# Designing a minibinder for a SUI1 domain-containing protein

The target is a SUI1 domain-containing protein from Gemmataceae.

Target sequence: MAKVFRTTLFVSADLAKAEGARAAFDSAAGRLGMPWRGVTVAPAAFAGVEVIVPLDGSAPDGWTGRVEKWAAGDTGAAAAGLIARLLGGSDEELPPKPASPPPPAPPKKVHTVKLSRETAGRKGKGVTVVSELPLGEDALKELATQLKNKCGTGGTAKDGRIEIQGDHRDKLAQELEKLGYKVKRSGG

Starting binder: SERRERRLAQFPDVSVEEAYIYGRILIKHSGPDPDSPLNRRYREELREAYLAGDRDAAYATIGKIFAQ

Folding the sequences together gives this model.
């Protein structure tokens, strides 16, 4: 039997957003061995398109076929959820999570992060380093962006560490404590 | 087993939300009876892990599904 790929069209005024969704969808479909593939450019008369996924509006004028939503939040979860719905699983929606506070009271240890300063080869200047973070790469990058914005300076995130230009130990400790971490300072 | 570990390696660094959805998809396609007692238990385990935000628990359940 010849393989037939079933086409999903991702639509956004922002092409980078549409390409991001398409890439996540193709990766999830490939991981599961499913026959779906995404496109971001509509073929003439929507030829071969089975479903349209509008990311920031409604389906294009003239489309009367299936429309599926793109879930907000985690792009990987949105792609997996779309595949679940395409498989006919309307009951595959994520259960509601508690809307508010951080995970409460089963006995949960507060994670301690390390705050230090590194000045090797940089007299009078240096970086403030946050380490021992219990975060994956994406969450680490998000935290780094948040901390850079709070300090008004540059920095990087890699290898489980965040480096912020300058000496911002007091500010970073305050921000990390607001996020629920205990902060261990090393000398410096 | 080695086969279980290789299949789990296909799911590194997914969120608990992703793991939940993938686990539900795998239950539907892992064998002839997605409503077997084991698969009903695995759906409950995935739901519990998701609600707790416990990514490691979700991964453990995916591993059990692969071991069937």
């Amino acid at each position: 039997m010849a393989k037939v790929f079933r086409t999903t069209l991702f639509v956004s005024a922002d092409l980078a957003k549409a390409e991001g969704a398409r890439a996540a969808f193709d990766s999830a479909a490939g991981r599961l061995g499913m026959p779906w593939r995404g496109v971001t450019v509509a073929p003439a008369a929507f030829a071969g398109v089975e479903v349209i996924v509008p990311l920031d509006g409604s389906a294009p004028d003239g489309w009367t076929g299936r429309v599926e939503k793109w879930a907000a939040g985690d792009t990987g979860a949105a792609a997996a959820g779309l595949i679940a719905r395409l498989l006919g699983g309307s009951d595959e929606e994520l259960p509601p999570k508690p809307a508010s506070p951080p995970p409460p009271a089963p006995p949960k240890k507060v994670h301690t992060v390390k705050l230090s300063r590194e000045t090797a080869g940089r007299k009078g200047k240096g970086v403030t380093v946050v380490s021992e973070l219990p975060l994956g790469e994406d969450a680490l990058k998000e935290l780094a962006t948040q901390l850079k914005n709070k300090c008004g300076t540059g920095g990087t995130a890699k290898d489980g560490r965040i480096e912020i230009q300058g000496d911002h130990r007091d500010k970073l400790a305050q921000e990390l404590e607001k996020l629920g971490y205990k902060v261990k300072r090393s000398g410096g | 087993s080695e086969r279980r570990e290789r299949r789990l390696a296909q799911f590194p660094d997914v969120s608990v939300e992703e793991a939940y959805i993938y686990g539900r998809i795998l239950i539907k396609h892992s064998g002839p009876d997605p409503d077997s007692p084991l698969n009903r238990r695995y759906r409950e385990e995935l739901r519990e892990a998701y609600l707790a935000g416990d990514r490691d628990a979700a991964y453990a359940t995916i591993g059990k599904i692969f071991a069937q």

Every structure and binding effect described here is a computer prediction, with nothing measured experimentally.

## The binder's second helix and its surroundings

Mutant 1. What happens when the binder takes Y22F, Y50E and L51I together? Y22 hydrogen-bonds to target R31 and rests against R31, L32 and A80. Y50 lies along target L94, P95 and K97, with a hydrogen bond to the P95 backbone, while L51 only grazes target P95 and P96.

Result: Predicted binding is reduced, so the starting binder remains the working design. No reliable bound arrangement emerges. Removing both tyrosine hydroxyls and the ring at position 50 is a plausible cost, but the mutations cannot be judged separately.

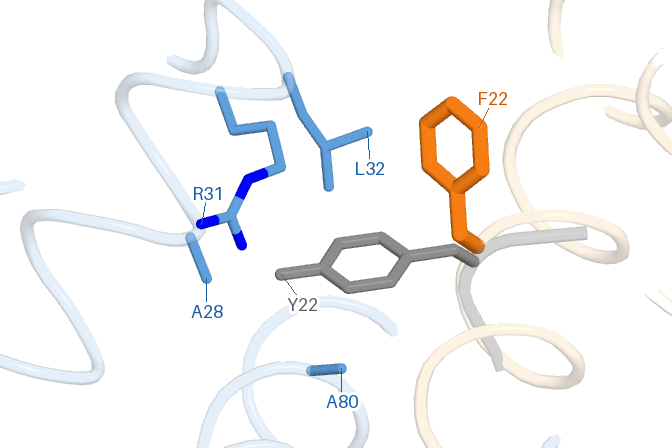
Y22F is overlaid on the earlier pose near target A28, R31, L32 and A80, with the old side chain gray, the new one orange and target residues blue. Only one of the repeated predictions is pictured each time, with dashes for its possible hydrogen bonds; some don't hold up in repeat predictions, and the text doesn't count them.

Mutant 2. Binder S30, in the loop after the second helix, has no lasting contact with the target. What does S30F do?

Result: The mutant comes out far ahead in the prediction and becomes the working design. F30 settles against target M34, and binder V14 gains contact with target R31. An aromatic ring suits methionine's flexible, nonpolar side chain, so the gain probably comes from extending the hydrophobic interface.

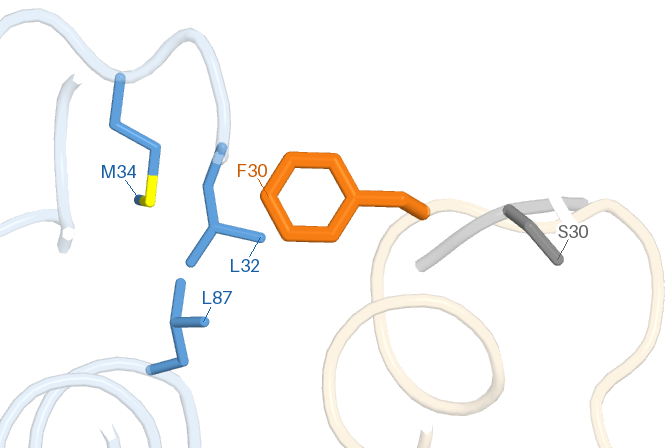
S30F is shown with target L32, M34 and L87, the old binder overlaid on the new pose.

Mutant 3. Binder L26, on the second helix, leans against target L32. How does L26A fare?

Result: It ranks worse, and L26 stays. Alanine makes no steady contact, and binder Q10 loses its backbone hydrogen bond to target R31. A methyl group is probably too short to reach the target's leucine.

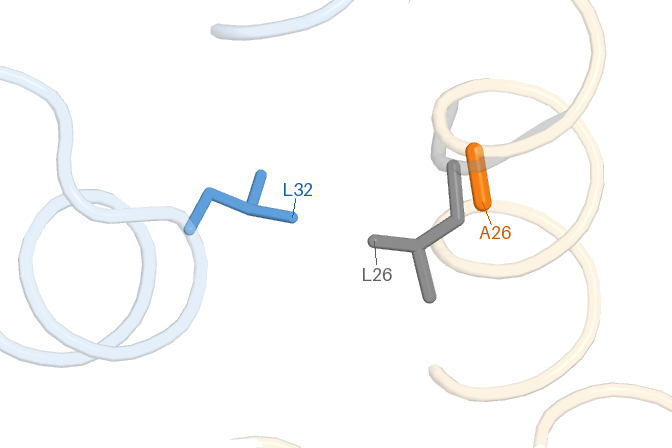
L26A is shown beside target L32.

## Around target R31 and L32, and the binder's fourth helix

Mutant 4. What follows from F11T, given that binder F11 in the first helix rests on target R31?

Result: Predicted binding is essentially unchanged, and the working design keeps F11. Threonine still touches R31. Binder R4 gains packing and a hydrogen bond with target L32, and binder R7 meets R31, while binder Q10 lets go of R31 and E18 of target A77. These gains and losses may roughly cancel.

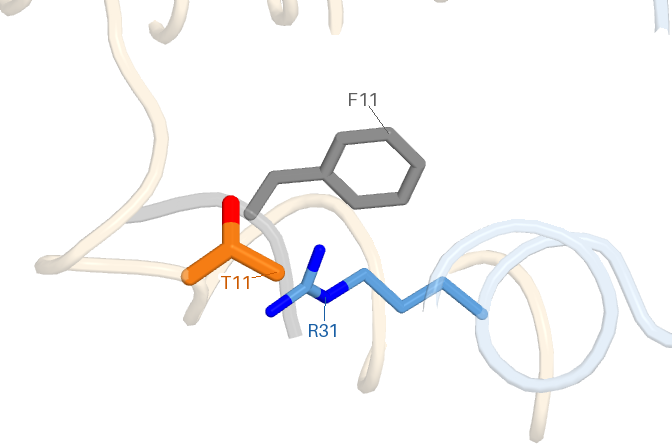
F11T is shown beside target R31.

Mutant 5. How does the binder respond to Q10I, I25G and R55E? Q10 touches target R31 and forms a backbone hydrogen bond with it, and I25 sits against target L32 and A84. R55, in the fourth helix, has no regular partner on the target.

Result: Predicted binding is greatly reduced, and the mutations are dropped. The binder cannot be placed with confidence. I25G is a reasonable suspect, since glycine removes a nonpolar side chain and tends to destabilize helices, but it is not tested alone.

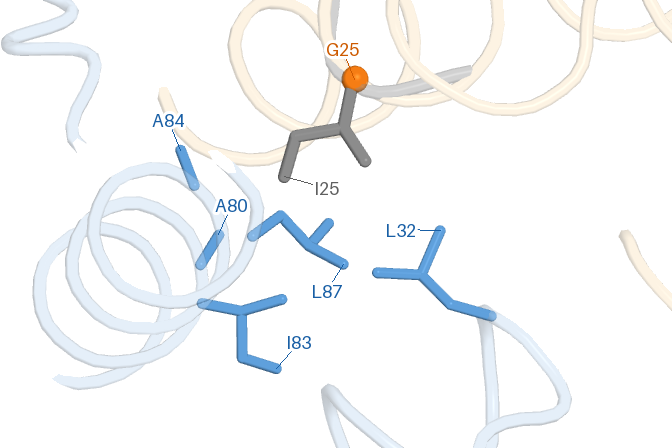
I25G is overlaid on the earlier pose among target L32, A80, I83, A84 and L87.

Mutant 6. Binder Y59, also in the fourth helix, makes no steady target contact. What is the effect of Y59R?

Result: The mutant ranks about level with the working design and is not adopted. Arginine finds no lasting partner either, although the binder shifts and its V14 loses contact with target R31. Position 59 seems to contribute little directly.

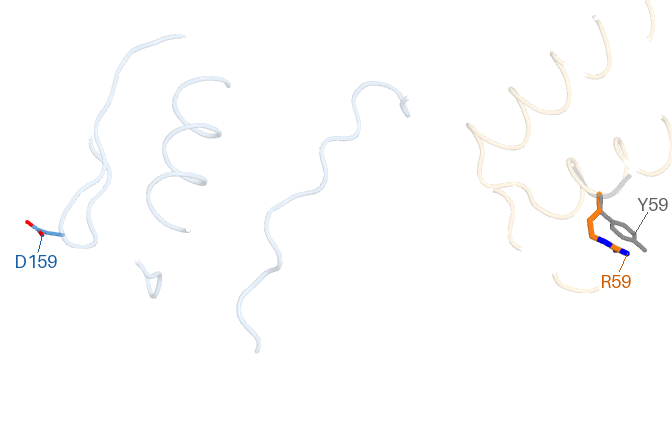
Y59R is shown with target D159.

## The target's helices and the loop around L94

Mutant 7. What do F11M, Y20F and I25T do in combination? Binder F11 touches target R31, Y20 lies on target L94 and P95, and I25 meets target L32 and A84.

Result: This mutant falls far behind in the prediction and is set aside, with no dependable pose to inspect. Threonine may be too small and polar for the patch that I25 covers. That would fit the earlier mutant containing I25G, though both carry other mutations.

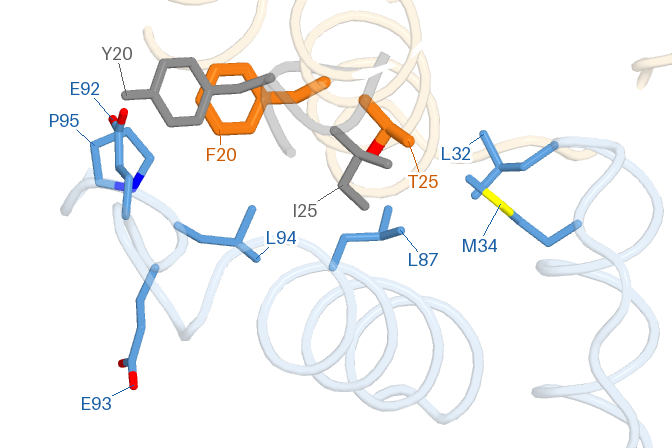
I25T and Y20F are shown with target L32, M34, L87, E92, E93, L94 and P95.

Mutant 8. In the second helix, binder I21 nestles among target A77, A80, G81 and L94. How does I21N compare?

Result: It ranks far worse, so I21 is retained. The prediction settles on no trustworthy complex. This target surface is largely nonpolar, and burying asparagine's amide there would probably strip away its water without supplying replacement hydrogen bonds.

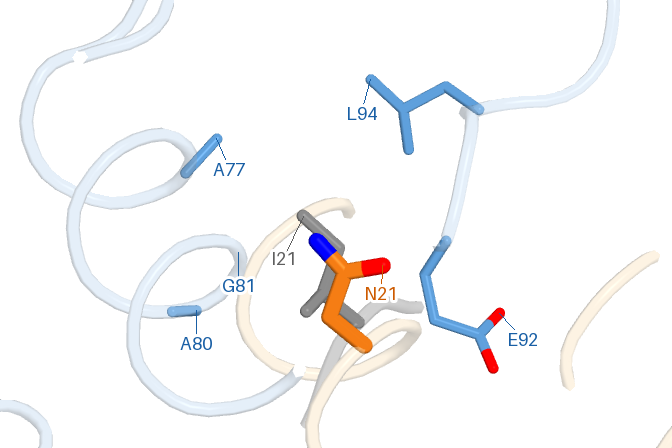
I21N is overlaid on the earlier pose near target A77, A80, G81, E92 and L94.

Mutant 9. Binder F11 lays its ring against target R31. What happens with F11E?

Result: Predicted binding is reduced, and F11 stays. Glutamate touches R31 but forms no salt bridge, and binder Q10 and V14 lose their contacts with that arginine. Since threonine is tolerated here, the trouble may be the cost of partly burying a charge, more than the loss of the ring.

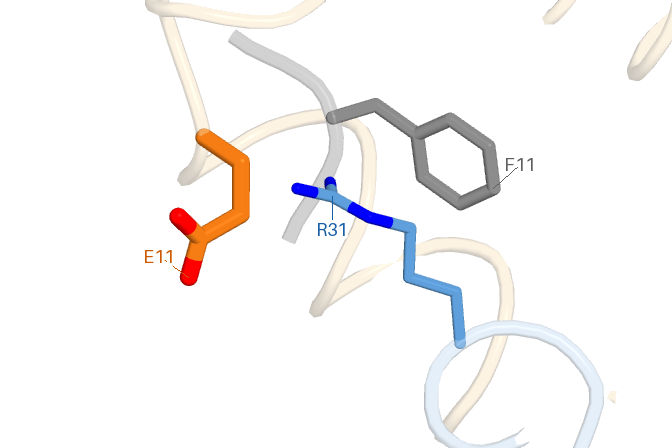
F11E is shown beside target R31.

Mutant 10. Binder R24, on the second helix, forms a salt bridge with target E92. What does R24E change?

Result: The mutant comes out far behind in the prediction and is discarded. E24 now sits near the equally negative E92, the pose shifts, and binder Q10 and V14 disengage from target R31. Turning attraction into repulsion probably unsettles the wider interface.

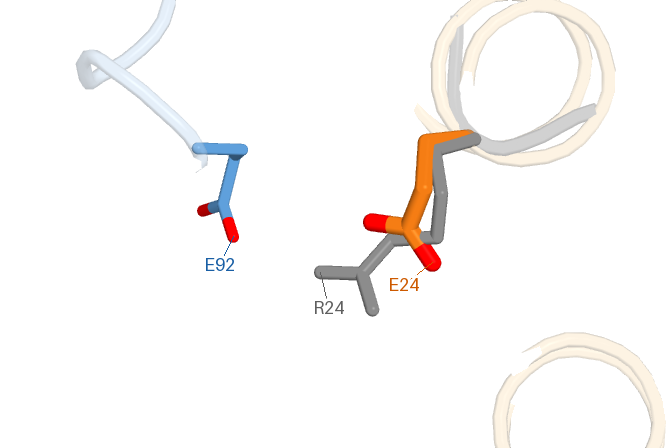
R24E is shown beside target E92.

Mutant 11. How do R7Q, Q10L and L51R fare together? In the binder's first helix, R7 only brushes target L32, while Q10 has packing and a backbone hydrogen bond with target R31. L51, in the third helix, skims target P95 and P96.

Result: Predicted binding is improved, and all three mutations enter the working design. Q7 hydrogen-bonds to the backbone of target R31 and L32, L10 preserves the interactions of Q10, and R51 has no steady contact. Glutamine's amide suits exposed backbone and may explain the gain, but no mutant isolates it.

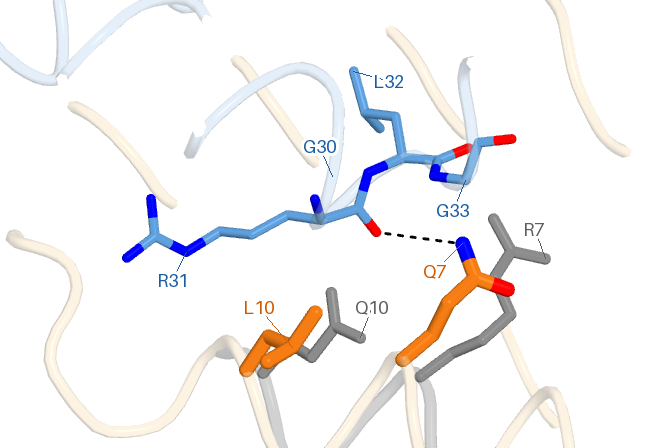
Q10L and R7Q are shown with target G30, R31, L32 and G33.

## The binder's central face and flanking loops

Mutant 12. What comes of Y22F, R51A and T61V? Binder Y22 contacts target A28, R31, L32 and A80 and hydrogen-bonds to R31. Neither binder R51 nor T61, in the fourth helix, consistently reaches the target.

Result: The combination ranks far worse and is not kept. F22 still touches R31 and L32 but loses A28, A80 and the hydrogen bond, while A51 and V61 find no partners. Binder F30 gains target L32, and E18 loses target A77. Both mutants containing Y22F fall behind, which suggests that the hydroxyl matters without proving it.

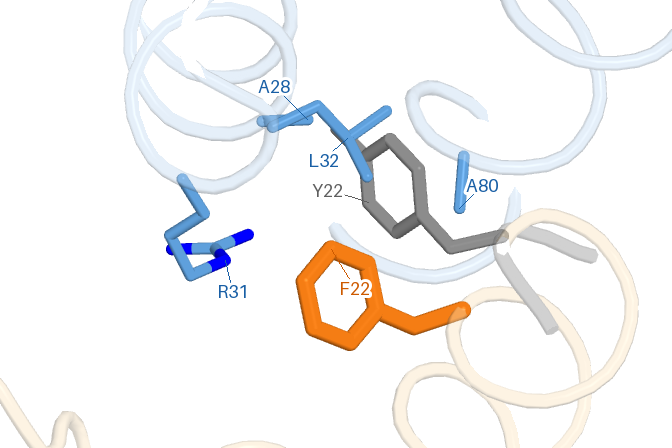
Y22F is shown with target A28, R31, L32 and A80.

Mutant 13. Binder E5, in the first helix, has no stable target contact, Y20 rests on target L94 and P95, and H29 meets target L87. What is the effect of E5A, Y20F and H29E?

Result: Predicted binding is sharply reduced, leaving the working design as it is. A5 makes no contact and F20 keeps the tyrosine's partners, but E29 scarcely reaches L87. Binder Q7 loses its hydrogen bond to target R31, and V14 its packing there. A carboxylate beside leucine is a plausible mismatch, although the other mutations may contribute.

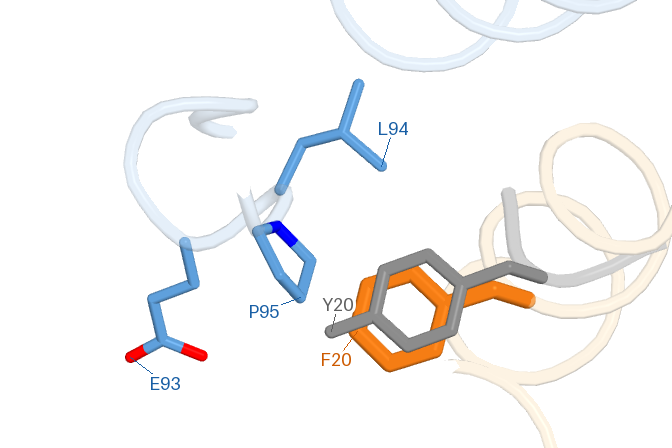
Y20F is shown with target E93, L94 and P95.

Mutant 14. Binder G31 follows F30 in the loop and has no persistent contact with the target. How does G31Q perform?

Result: It lands far behind in the prediction, and glycine stays. Glutamine makes no steady contact either, so the contacts do not explain the result. The loop may need a backbone shape that glycine adopts more easily.

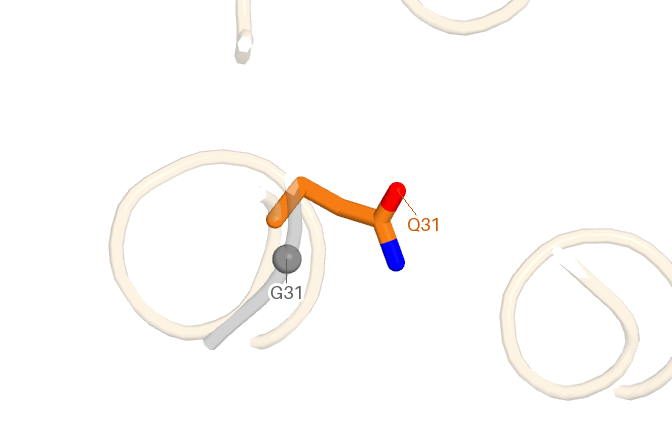
G31Q is shown with no target residue close enough to draw.

Mutant 15. In the working design, binder I21 sits against target A77, A80 and L94. What happens with I21W?

Result: Predicted binding is greatly reduced, and I21 remains. Tryptophan keeps those partners and also reaches target G81, A84, E92 and E93, but the binder shifts. Its K28 gains a salt bridge with target E92 and its R51 meets target P98, while its Q7, L10 and V14 lose interactions with target R31. The bulky ring probably pushes the binder out of position, despite touching more of the target locally.

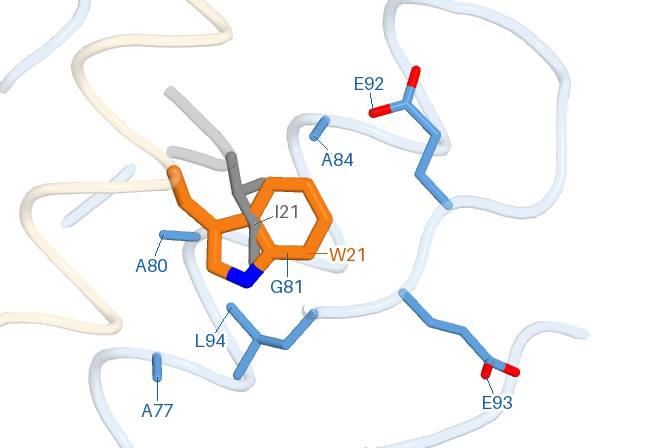
I21W is shown among target A77, A80, G81, A84, E92, E93 and L94.

Mutant 16. Binder P12, in the first helix, has no regular contact with the target. What does P12R do?

Result: The mutant ranks better and becomes the working design. R12 also lacks a steady partner, so direct contacts offer no explanation. Replacing proline might relax the backbone beside the residues that surround target R31.

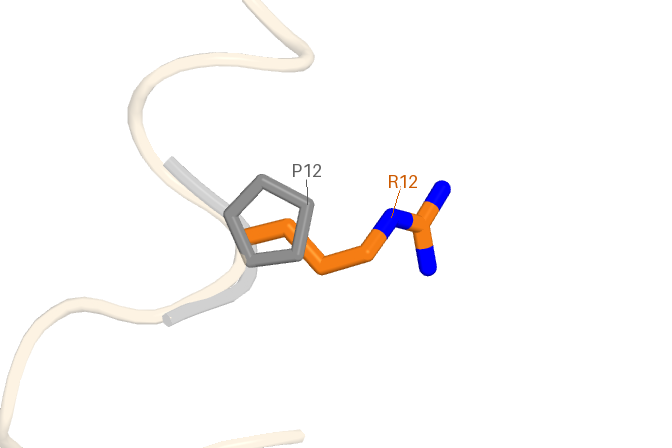
P12R is shown with the old binder overlaid on the new pose and no target residue close enough to draw.

## The whole interface

The best design overall carries R7Q, Q10L, P12R, S30F and L51R. It ranks far better than the starting binder, and its interface is predicted with confidence.

Final binder: SERRERQLALFRDVSVEEAYIYGRILIKHFGPDPDSPLNRRYREELREAYRAGDRDAAYATIGKIFAQ

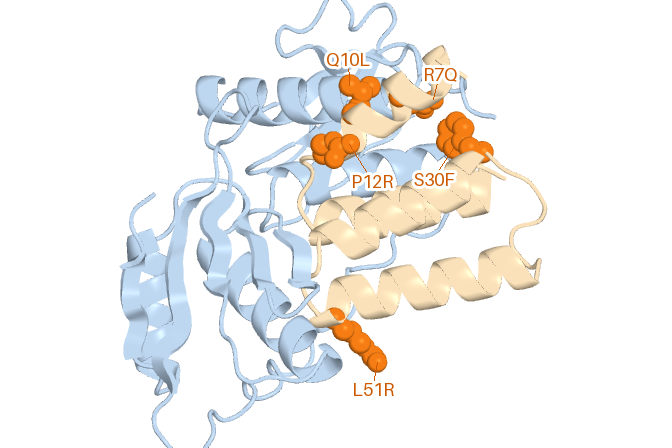
The final complex is shown with the target pale blue, the binder pale orange and the side chains that differ from the start as orange spheres.

The predictions favor a second helix with a well-fitted nonpolar face. Binder position 21 suits a medium-sized hydrophobic residue against target A77, A80 and L94, with isoleucine far ahead of asparagine or tryptophan. Position 26 benefits from leucine's reach toward target L32, and phenylalanine at position 30 extends this surface to target M34. Evidence from combined mutations, which is less certain, supports keeping binder Y22, I25, H29 and Y50.

Around that core, the predictions favor a positive side chain at binder position 24, opposite target E92. They also favor enclosing target R31, which in the final model meets binder Q7, L10, F11, V14 and Y22 and forms a salt bridge with E18. Away from direct contact, glycine is preferred to glutamine at binder position 31, and arginine to proline at position 12. The predictions argue against glutamate at positions 11 and 24, against shortening the hydrophobic side chains that face target L32, and against polar or oversized residues at position 21.